# Design review: a helical minibinder against the uS3c KH domain

The binder covers a largely hydrophobic surface of the target, where strands and helices present isoleucine, leucine and valine side chains, bordered by arginines and an N-terminal loop. The target is the KH type-2 domain of small ribosomal subunit protein uS3c from Cyanidium caldarium. All structures and binding outcomes here are computed predictions, not measurements.

Target sequence: IRDYIFTNLLRASISRIQINRQFNQVELQLHTSRPGVIIGRSGTGIDSLKRNVKNLLSKQSQLKINIIDVT

Starting binder, 93 residues: PSRRVRRIARSLEKIRRRFEDVIENAHKYSRDELIREHEEIARSLDKVNNKALRELKKAMKKGSPDIDELLRILVHIAIASFMVAGILERLRN

This is the structural model for those sequences.
């Protein structure tokens, strides 16, 4: 396994996380130079985060995750 | 942030440093040792994830200002966990 590949995946993932909380909505804006790494194949990279946070929100609340490419 | 949230953040940073160290020094490990190292990192990430979720639940009930920091911590944990799982998949195959 090549060191520079794994190091780049770790360090380039997220440069900034913005959080907007309103009535009934929590929005996470993830600023990344590597959106493909975060989305993963078929969008599975952050699905566990989505489920875990969604389960903590009230039934009527929405969780929205936006990926913002900063390249 | 509260003392508990700061402790969680420090635990995550320690895990991230260990993960980086294993990656940089991967040539010094056998395949089985790399698998074991990444399994330990994955277990450590799971423990911090559970702590962060418990604190987030408390913070949401109180309307605590710690909510934002805990969400940031959970994002970083999720990304690290995804990467470790991918590495383990490649190492085991």
């Amino acid at each position: 396994i090549r060191d520079y590949i794994f190091t780049n995946l770790l360090r380039a993932s997220i440069s900034r996380i913005q959080i907007n909380r309103q009535f009934n909505q929590v929005e996470l804006q993830l600023h990344t130079s590597r959106p493909g790494v975060i989305i993963g194949r078929s969008g599975t990279g952050i699905d566990s985060l989505k489920r875990n946070v969604k389960n903590l929100l009230s039934k009527q609340s929405q969780l929205k995750i936006n990926i913002i490419d900063v390249t | 942030p509260s003392r508990r949230v700061r402790r969680i953040a420090r635990s995550l940073e320690k895990i991230r440093r260990r993960f980086e160290d294993v990656i940089e020094n991967a040539h010094k490990y056998s395949r089985d040792e790399l698998i074991r190292e990444h399994e330990e990192i994955a277990r450590s990430l799971d423990k911090v994830n559970n702590k962060a979720l418990r604190e987030l639940k408390k913070a949401m009930k109180k309307g605590s200002p710690d909510i934002d920091e805990l969400l940031r911590i959970l994002v970083h944990i999720a990304i690290a966990s995804f990467m470790v799982a991918g590495i383990l998949e490649r190492l085991r195959n």

Helix 3 of the binder supplies much of the starting interface, running from the target's strand residues Ile17, Ile19 and Arg21 to its N-terminal segment. Helix 2 rests against target Asn52, Leu56 and Leu57, while helix 1 reaches target Phe6 and Leu10. Each candidate is made from the best design so far, called the parent, and compared with it. Mutations always refer to binder residues.

## Asp68→Phe

It seems from the prediction that this variant binds far less strongly than the parent. Asp68, on helix 3, lies against target Ile19 and forms a salt bridge with target Arg21. Phenylalanine adds bulk and cannot pair with that charge, a likely cause of the loss, although the candidate cannot be placed reliably on the target.

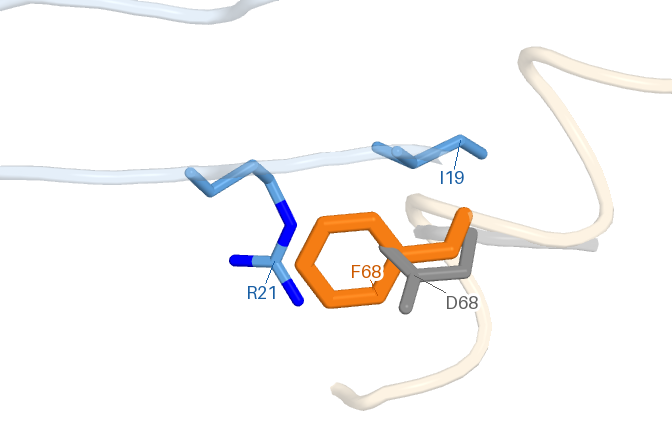
Asp68→Phe laid onto the parent's pose, with the old side chain gray, the new one orange, and target Ile19 and Arg21 blue. These views use one predicted model apiece and draw its polar contacts as dashes; the description keeps to bonds found in a majority of the models.

## Val75→Tyr

Note that Val75→Tyr is expected to weaken the complex greatly. Val75, on helix 3, fits among target Ile17, Leu30 and Leu49, where strands meet a helix. No dependable binding geometry emerges for tyrosine. Its large ring and hydroxyl probably cannot be housed in this nonpolar space.

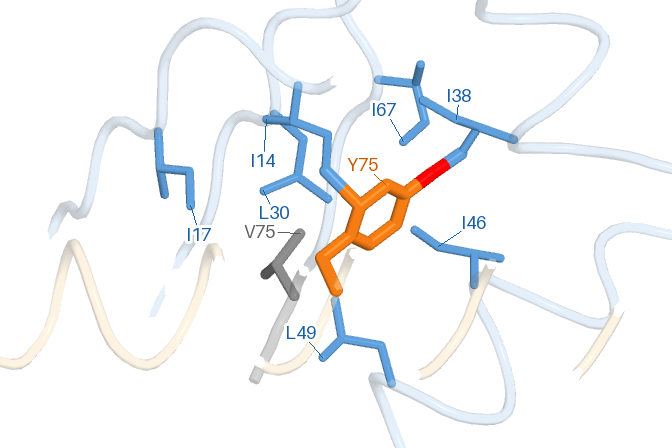
Val75→Tyr among target residues including Ile17, Leu30 and Leu49.

## Leu71→Val

A quick pass on Leu71→Val suggests severe harm to predicted binding. Leu71 extends from helix 3 to target Ile19, Leu28 and Val53. Valine is still hydrophobic, but it is shorter and less suited to a helix. Lost reach is a plausible explanation, though the candidate's placement is too uncertain to show its contacts.

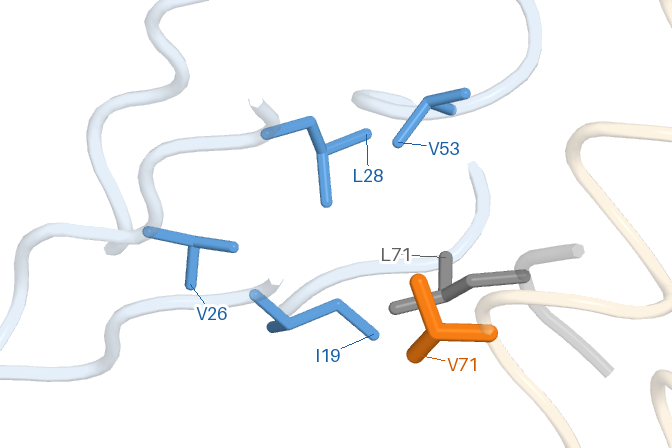
Leu71→Val with target Ile19, Val26, Leu28 and Val53.

## Arg72→His

With Arg72→His, the binder is predicted to hold the target less firmly. Arg72, on helix 3, lies across target Ile17 and Ile19. Histidine keeps both contacts and adds a hydrogen bond to the backbone of Ile17, so the contacts do not explain the decline. The starting design remains the parent.

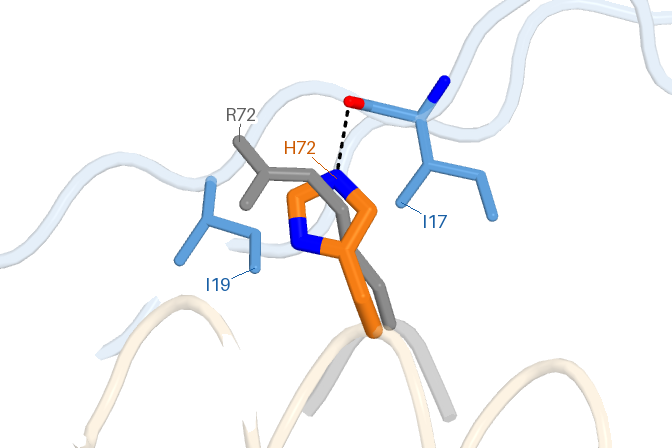
Arg72→His beside target Ile17 and Ile19.

## Arg16→Leu

This variant seems, as modelled, to bind more strongly than the parent. Arg16, on helix 1, has no consistent partner on the target, whereas leucine meets target Leu10. The binder also shifts: its Glu20 gains a hydrogen bond to target Asn8, its Glu69 reaches target Ile1, and its His76 reaches target Ile5. A nonpolar side chain probably helps helix 1 settle onto this hydrophobic stretch. Leu16 is carried forward.

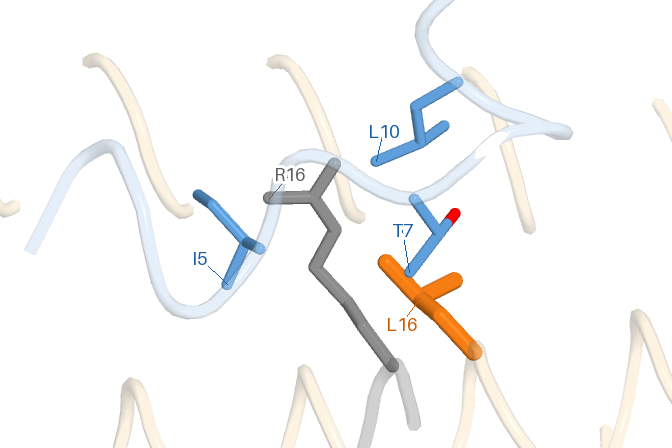
Arg16→Leu near target Ile5, Thr7 and Leu10.

## Phe19→Tyr

Phe19→Tyr is expected to weaken the complex. In the new parent, Phe19 on helix 1 rests on target Leu9, but tyrosine finds no lasting contact. The binder moves, separating its His76 from target Ile5 and Leu10 and its Glu69 from target Ile1. The added hydroxyl may be costly to bury against a leucine.

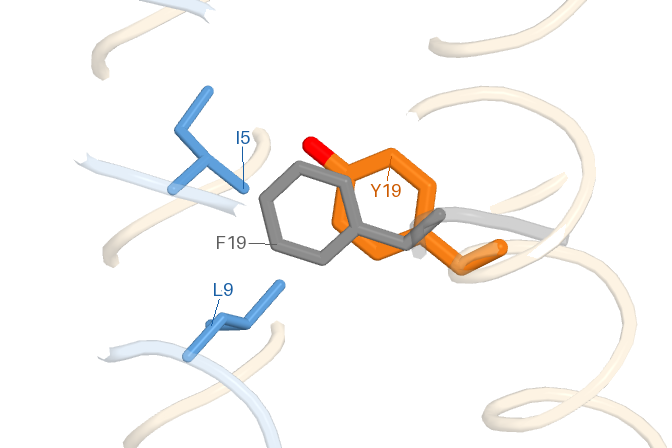
Phe19→Tyr with target Ile5 and Leu9.

## His76→Arg

On a quick pass, His76→Arg seems to hurt computed binding badly. His76, on helix 3, sits against target Ile5 and Leu10, while arginine contacts target Ile17 in a shifted pose. Binder Arg72 gains a hydrogen bond to the Ile17 backbone and binder Met83 meets target Phe6, but binder Phe19, Glu20 and Glu69 lose contacts with the target's N-terminal segment. A long, charged side chain appears ill suited to this nonpolar spot.

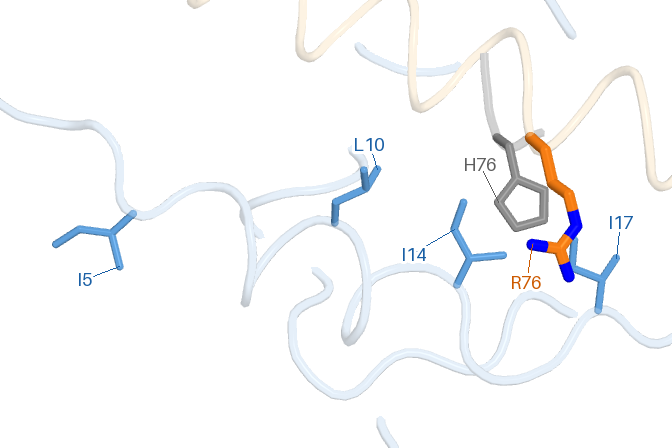
His76→Arg with target Ile5, Leu10, Ile14 and Ile17.

## His76→Met

With His76→Met, the modelled binder holds the target less firmly. Methionine keeps target Leu10 and trades Ile5 for Phe6. Elsewhere, binder Glu20 loses its hydrogen bond to target Asn8, and binder Glu69 and Phe82 part from target Ile1 and Thr44, respectively. Since an uncharged replacement also falls short, the compact shape of histidine may matter as well as charge.

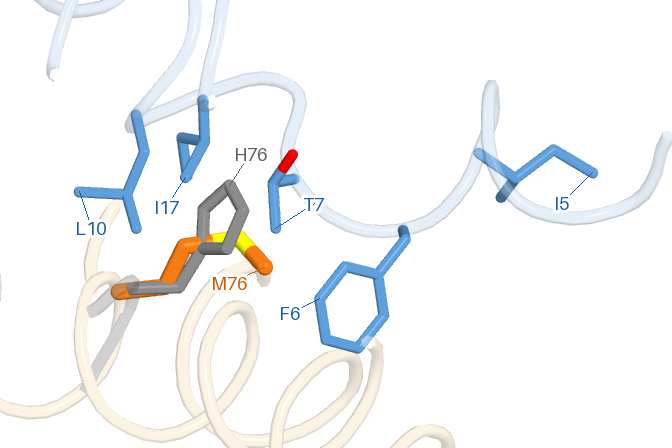
His76→Met among target residues including Ile5, Phe6 and Leu10.

## Glu13→Leu

It seems that this candidate binds less strongly than the parent in the prediction. Glu13, on helix 1, contacts target Tyr4, and leucine contacts Ile5 instead. Binder His76 picks up target Phe6, but binder Glu20 loses its hydrogen bond to target Asn8 and binder Glu69 leaves target Ile1. The new hydrophobic contacts apparently do not repay these losses.

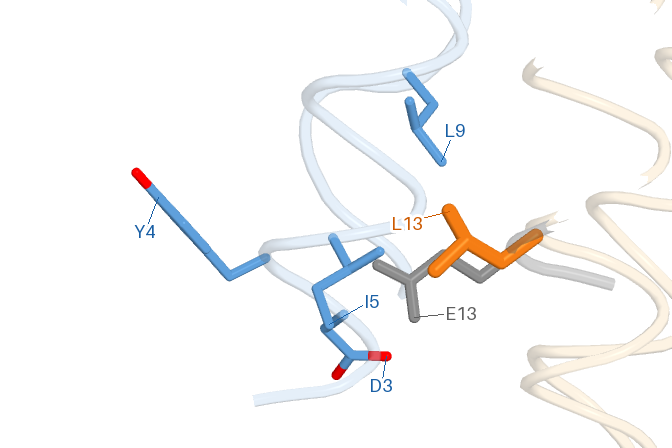
Glu13→Leu near target Asp3, Tyr4, Ile5 and Leu9.

## Ile79→Val

Note that Ile79→Val is expected to leave the strength of the complex about unchanged. Ile79, on helix 3, touches target Ile14 and Ile38. Valine retains both, and binder Glu20 gains packing against target Asn8. The extra carbon of isoleucine seems dispensable, but with no clear gain the parent stays.

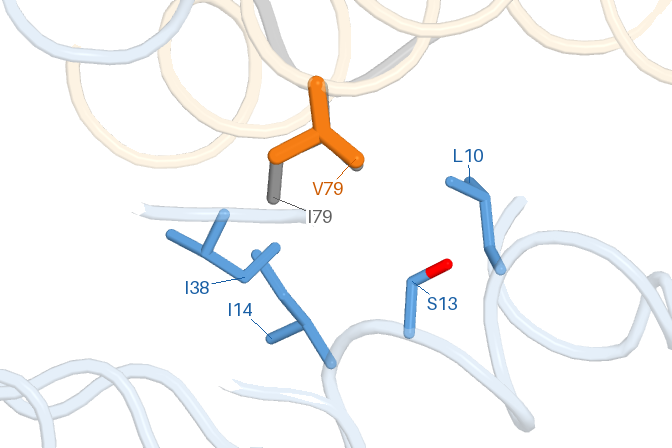
Ile79→Val with target Leu10, Ser13, Ile14 and Ile38.

## Ile79→Glu

A quick pass on Ile79→Glu finds it about neutral for predicted binding. Glutamate still lies against target Ile14 and Ile38, adds Ala12, and hydrogen-bonds to both the backbone and side chain of Ser13. The pose shifts, costing binder Glu20, Glu69 and His76 the contacts they gained with Leu16. Gains and losses may cancel, and Ile79 is retained.

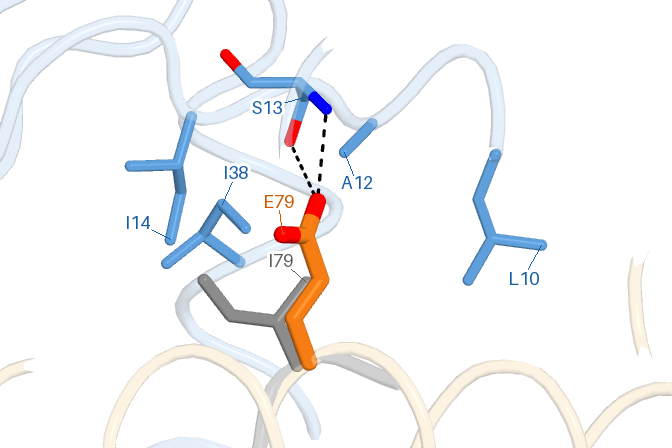
Ile79→Glu among target residues including Ala12, Ser13, Ile14 and Ile38.

## Arg17→Met

With Arg17→Met, the binder is predicted to hold the target about as firmly as before. Both side chains only graze target Thr7 from helix 1, and binder Glu20 gains packing against target Asn8. In this pose the position is probably too peripheral for its charge to matter. Arg17 stays.

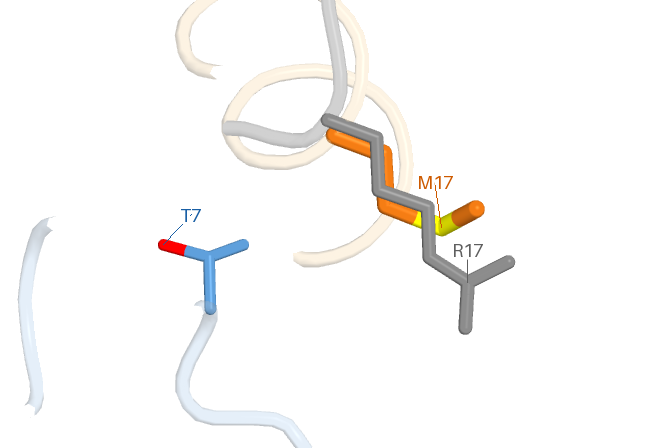
Arg17→Met beside target Thr7.

## Met60→Leu

The Met60→Leu variant seems, by computation, to bind more strongly than the parent. Either side chain reaches from helix 2 to target Leu56 and Leu57. The binder repositions so that its Leu53 also meets target Leu56, while its Leu16, Phe19 and Glu20 lose contacts with target Leu10, Leu9 and Asn8. The less flexible leucine may suit this aliphatic patch, though such mixed changes do not fully explain the gain. Leu60 joins Leu16 in the parent.

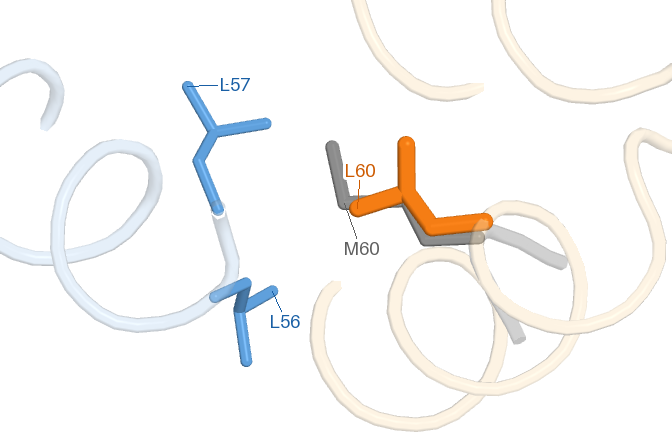
Met60→Leu against target Leu56 and Leu57.

## Phe82→Gly

Phe82→Gly is expected to strengthen the complex. Phe82, on helix 3, lies against target Val37, Gly40 and Thr44, whereas glycine only brushes target Gly45. The pose changes, bringing binder Leu12 onto target Ile5 and binder Leu16 onto target Thr7 and Leu10. Glycine usually destabilizes a helix, but removing the ring may let helix 1 sit closer to the target. Gly82 is carried forward with Leu16 and Leu60.

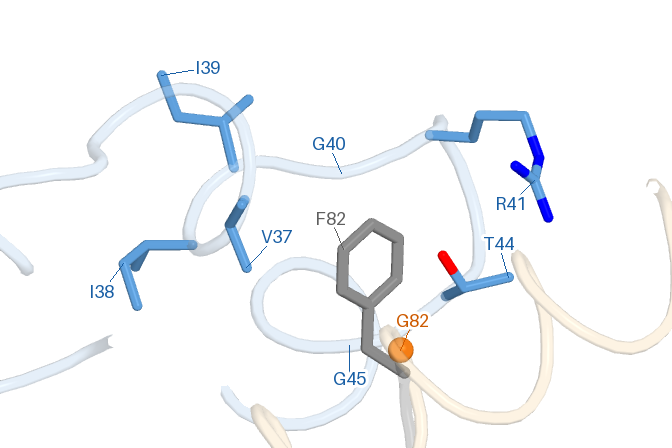
Phe82→Gly near target residues including Val37, Gly40, Thr44 and Gly45.

## Arg72→Tyr

On a quick pass, Arg72→Tyr seems to cut predicted binding sharply. In this parent Arg72 rests on target Ile19, while tyrosine contacts target Arg2 and Ile17. On helix 1, binder Arg17 and Glu20 lose their hydrogen bonds to the backbone of target Phe6 and Asn8. Both rings tried here fare worse than arginine, suggesting that its flexible chain or its charge suits the site.

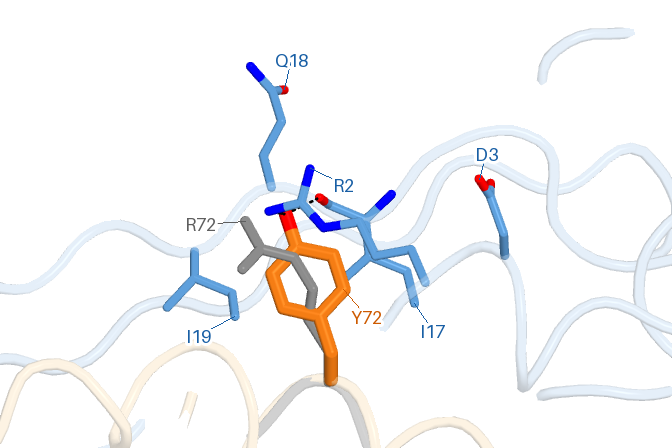
Arg72→Tyr among target residues including Arg2, Ile17 and Ile19.

## Ile23→Val

With Ile23→Val, the modelled binder holds the target about as firmly as the parent does. Ile23, on helix 1, touches target Leu9, and the shorter valine has no regular partner. Binder Met83 also leaves Leu9 and binder Arg17 loses its hydrogen bond to target Phe6, while binder Ala9 meets target Tyr4. This edge of the interface appears to tolerate rearrangement. Ile23 is kept.

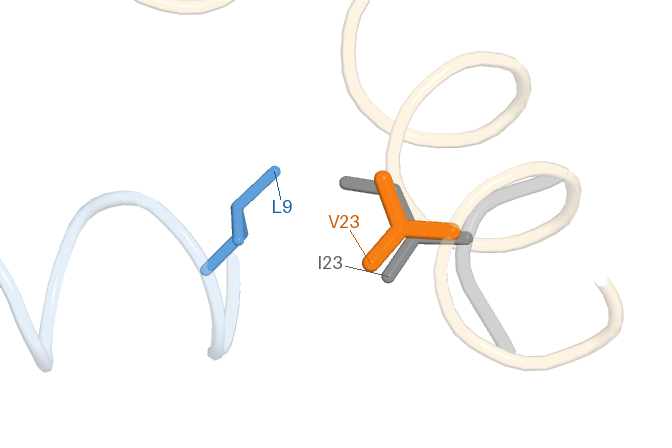
Ile23→Val beside target Leu9.

## Glu89→Gln

It seems from the prediction that this variant binds about as strongly as the parent. Glu89, near the end of helix 3, forms a salt bridge with target Arg41, in a loop. Glutamine hydrogen-bonds to the same arginine and lies against it, so a neutral polar partner may suffice. The parent is unchanged.

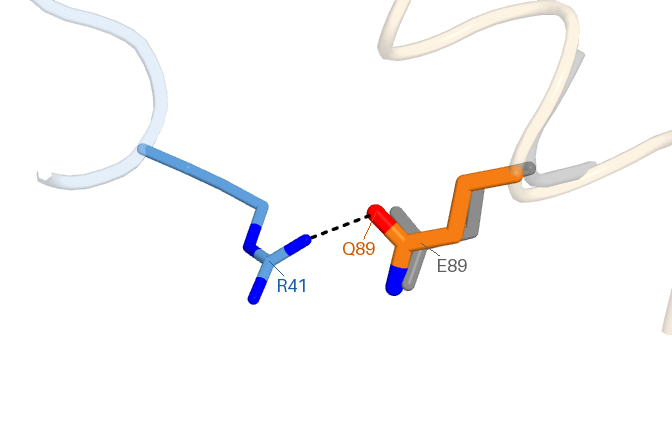
Glu89→Gln with target Arg41.

## Ala78→Leu

Note that Ala78→Leu is expected to weaken the complex. Ala78, on helix 3, sits against target Gly45 and Leu49, and leucine adds Ile46. Binder Ile79 gains target Leu10, but binder Glu20 moves its packing from target Asn8 to Thr7, and binder Arg17 loses its hydrogen bond to the target Phe6 backbone. Extra bulk at this close approach may disturb the seating of helix 1. Ala78 stays.

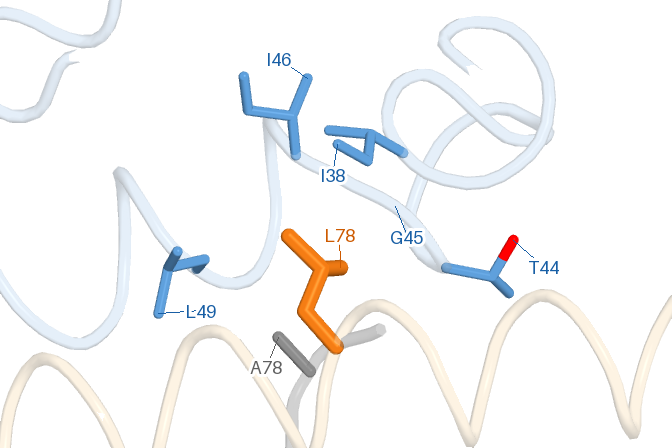
Ala78→Leu among target residues including Gly45, Ile46 and Leu49.

## Arg16→Leu/Met60→Leu/Phe82→Gly

The best design in the series carries Arg16→Leu/Met60→Leu/Phe82→Gly. Its predicted binding is far better than that of the starting design, and its interface is modelled with confidence.

Final sequence: PSRRVRRIARSLEKILRRFEDVIENAHKYSRDELIREHEEIARSLDKVNNKALRELKKALKKGSPDIDELLRILVHIAIASGMVAGILERLRN

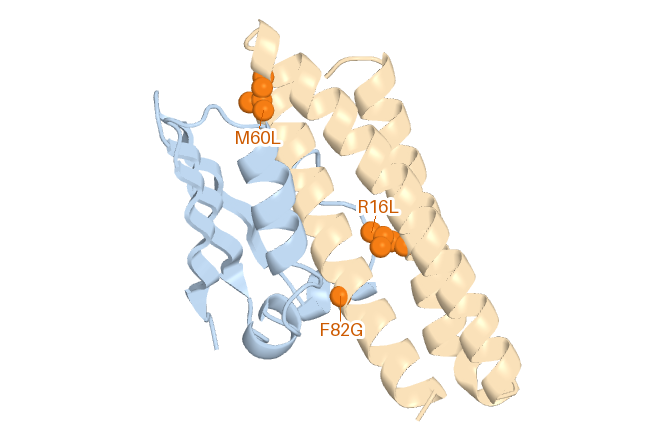
The whole final complex, with the target pale blue, the binder pale orange, and the side chains that differ from the start as orange spheres.

## What this target wants from a binder

The predictions favor a closely fitted core on binder helix 3: an acidic residue at 68 facing target Arg21, a leucine at 71 reaching target Ile19 and Val53, and a compact hydrophobic residue at 75 against target Ile17 and Leu30. Of the residues compared, they prefer arginine at 72 and histidine at 76. Small residues do better at 78 and 82, where the helix passes target Gly45.

On the flanking helices, they favor leucine at binder position 16, against target Leu10, and at 60, against target Leu56 and Leu57, along with phenylalanine at 19 and glutamate at 13. In the final model, binder Arg17 and Glu20 also hydrogen-bond to the target's N-terminal backbone. Binder positions 23, 79 and 89 tolerate the mutations tried, as does 17 in an earlier pose.

The predictions argue against aromatic replacements at 68, 72 and 75, a shorter side chain at 71, a long one at 76, a hydroxyl at 19, and bulk at 78 or 82. They do not reliably reward an added local contact, particularly when helix 1 loses its contacts with the target's N-terminal segment in exchange.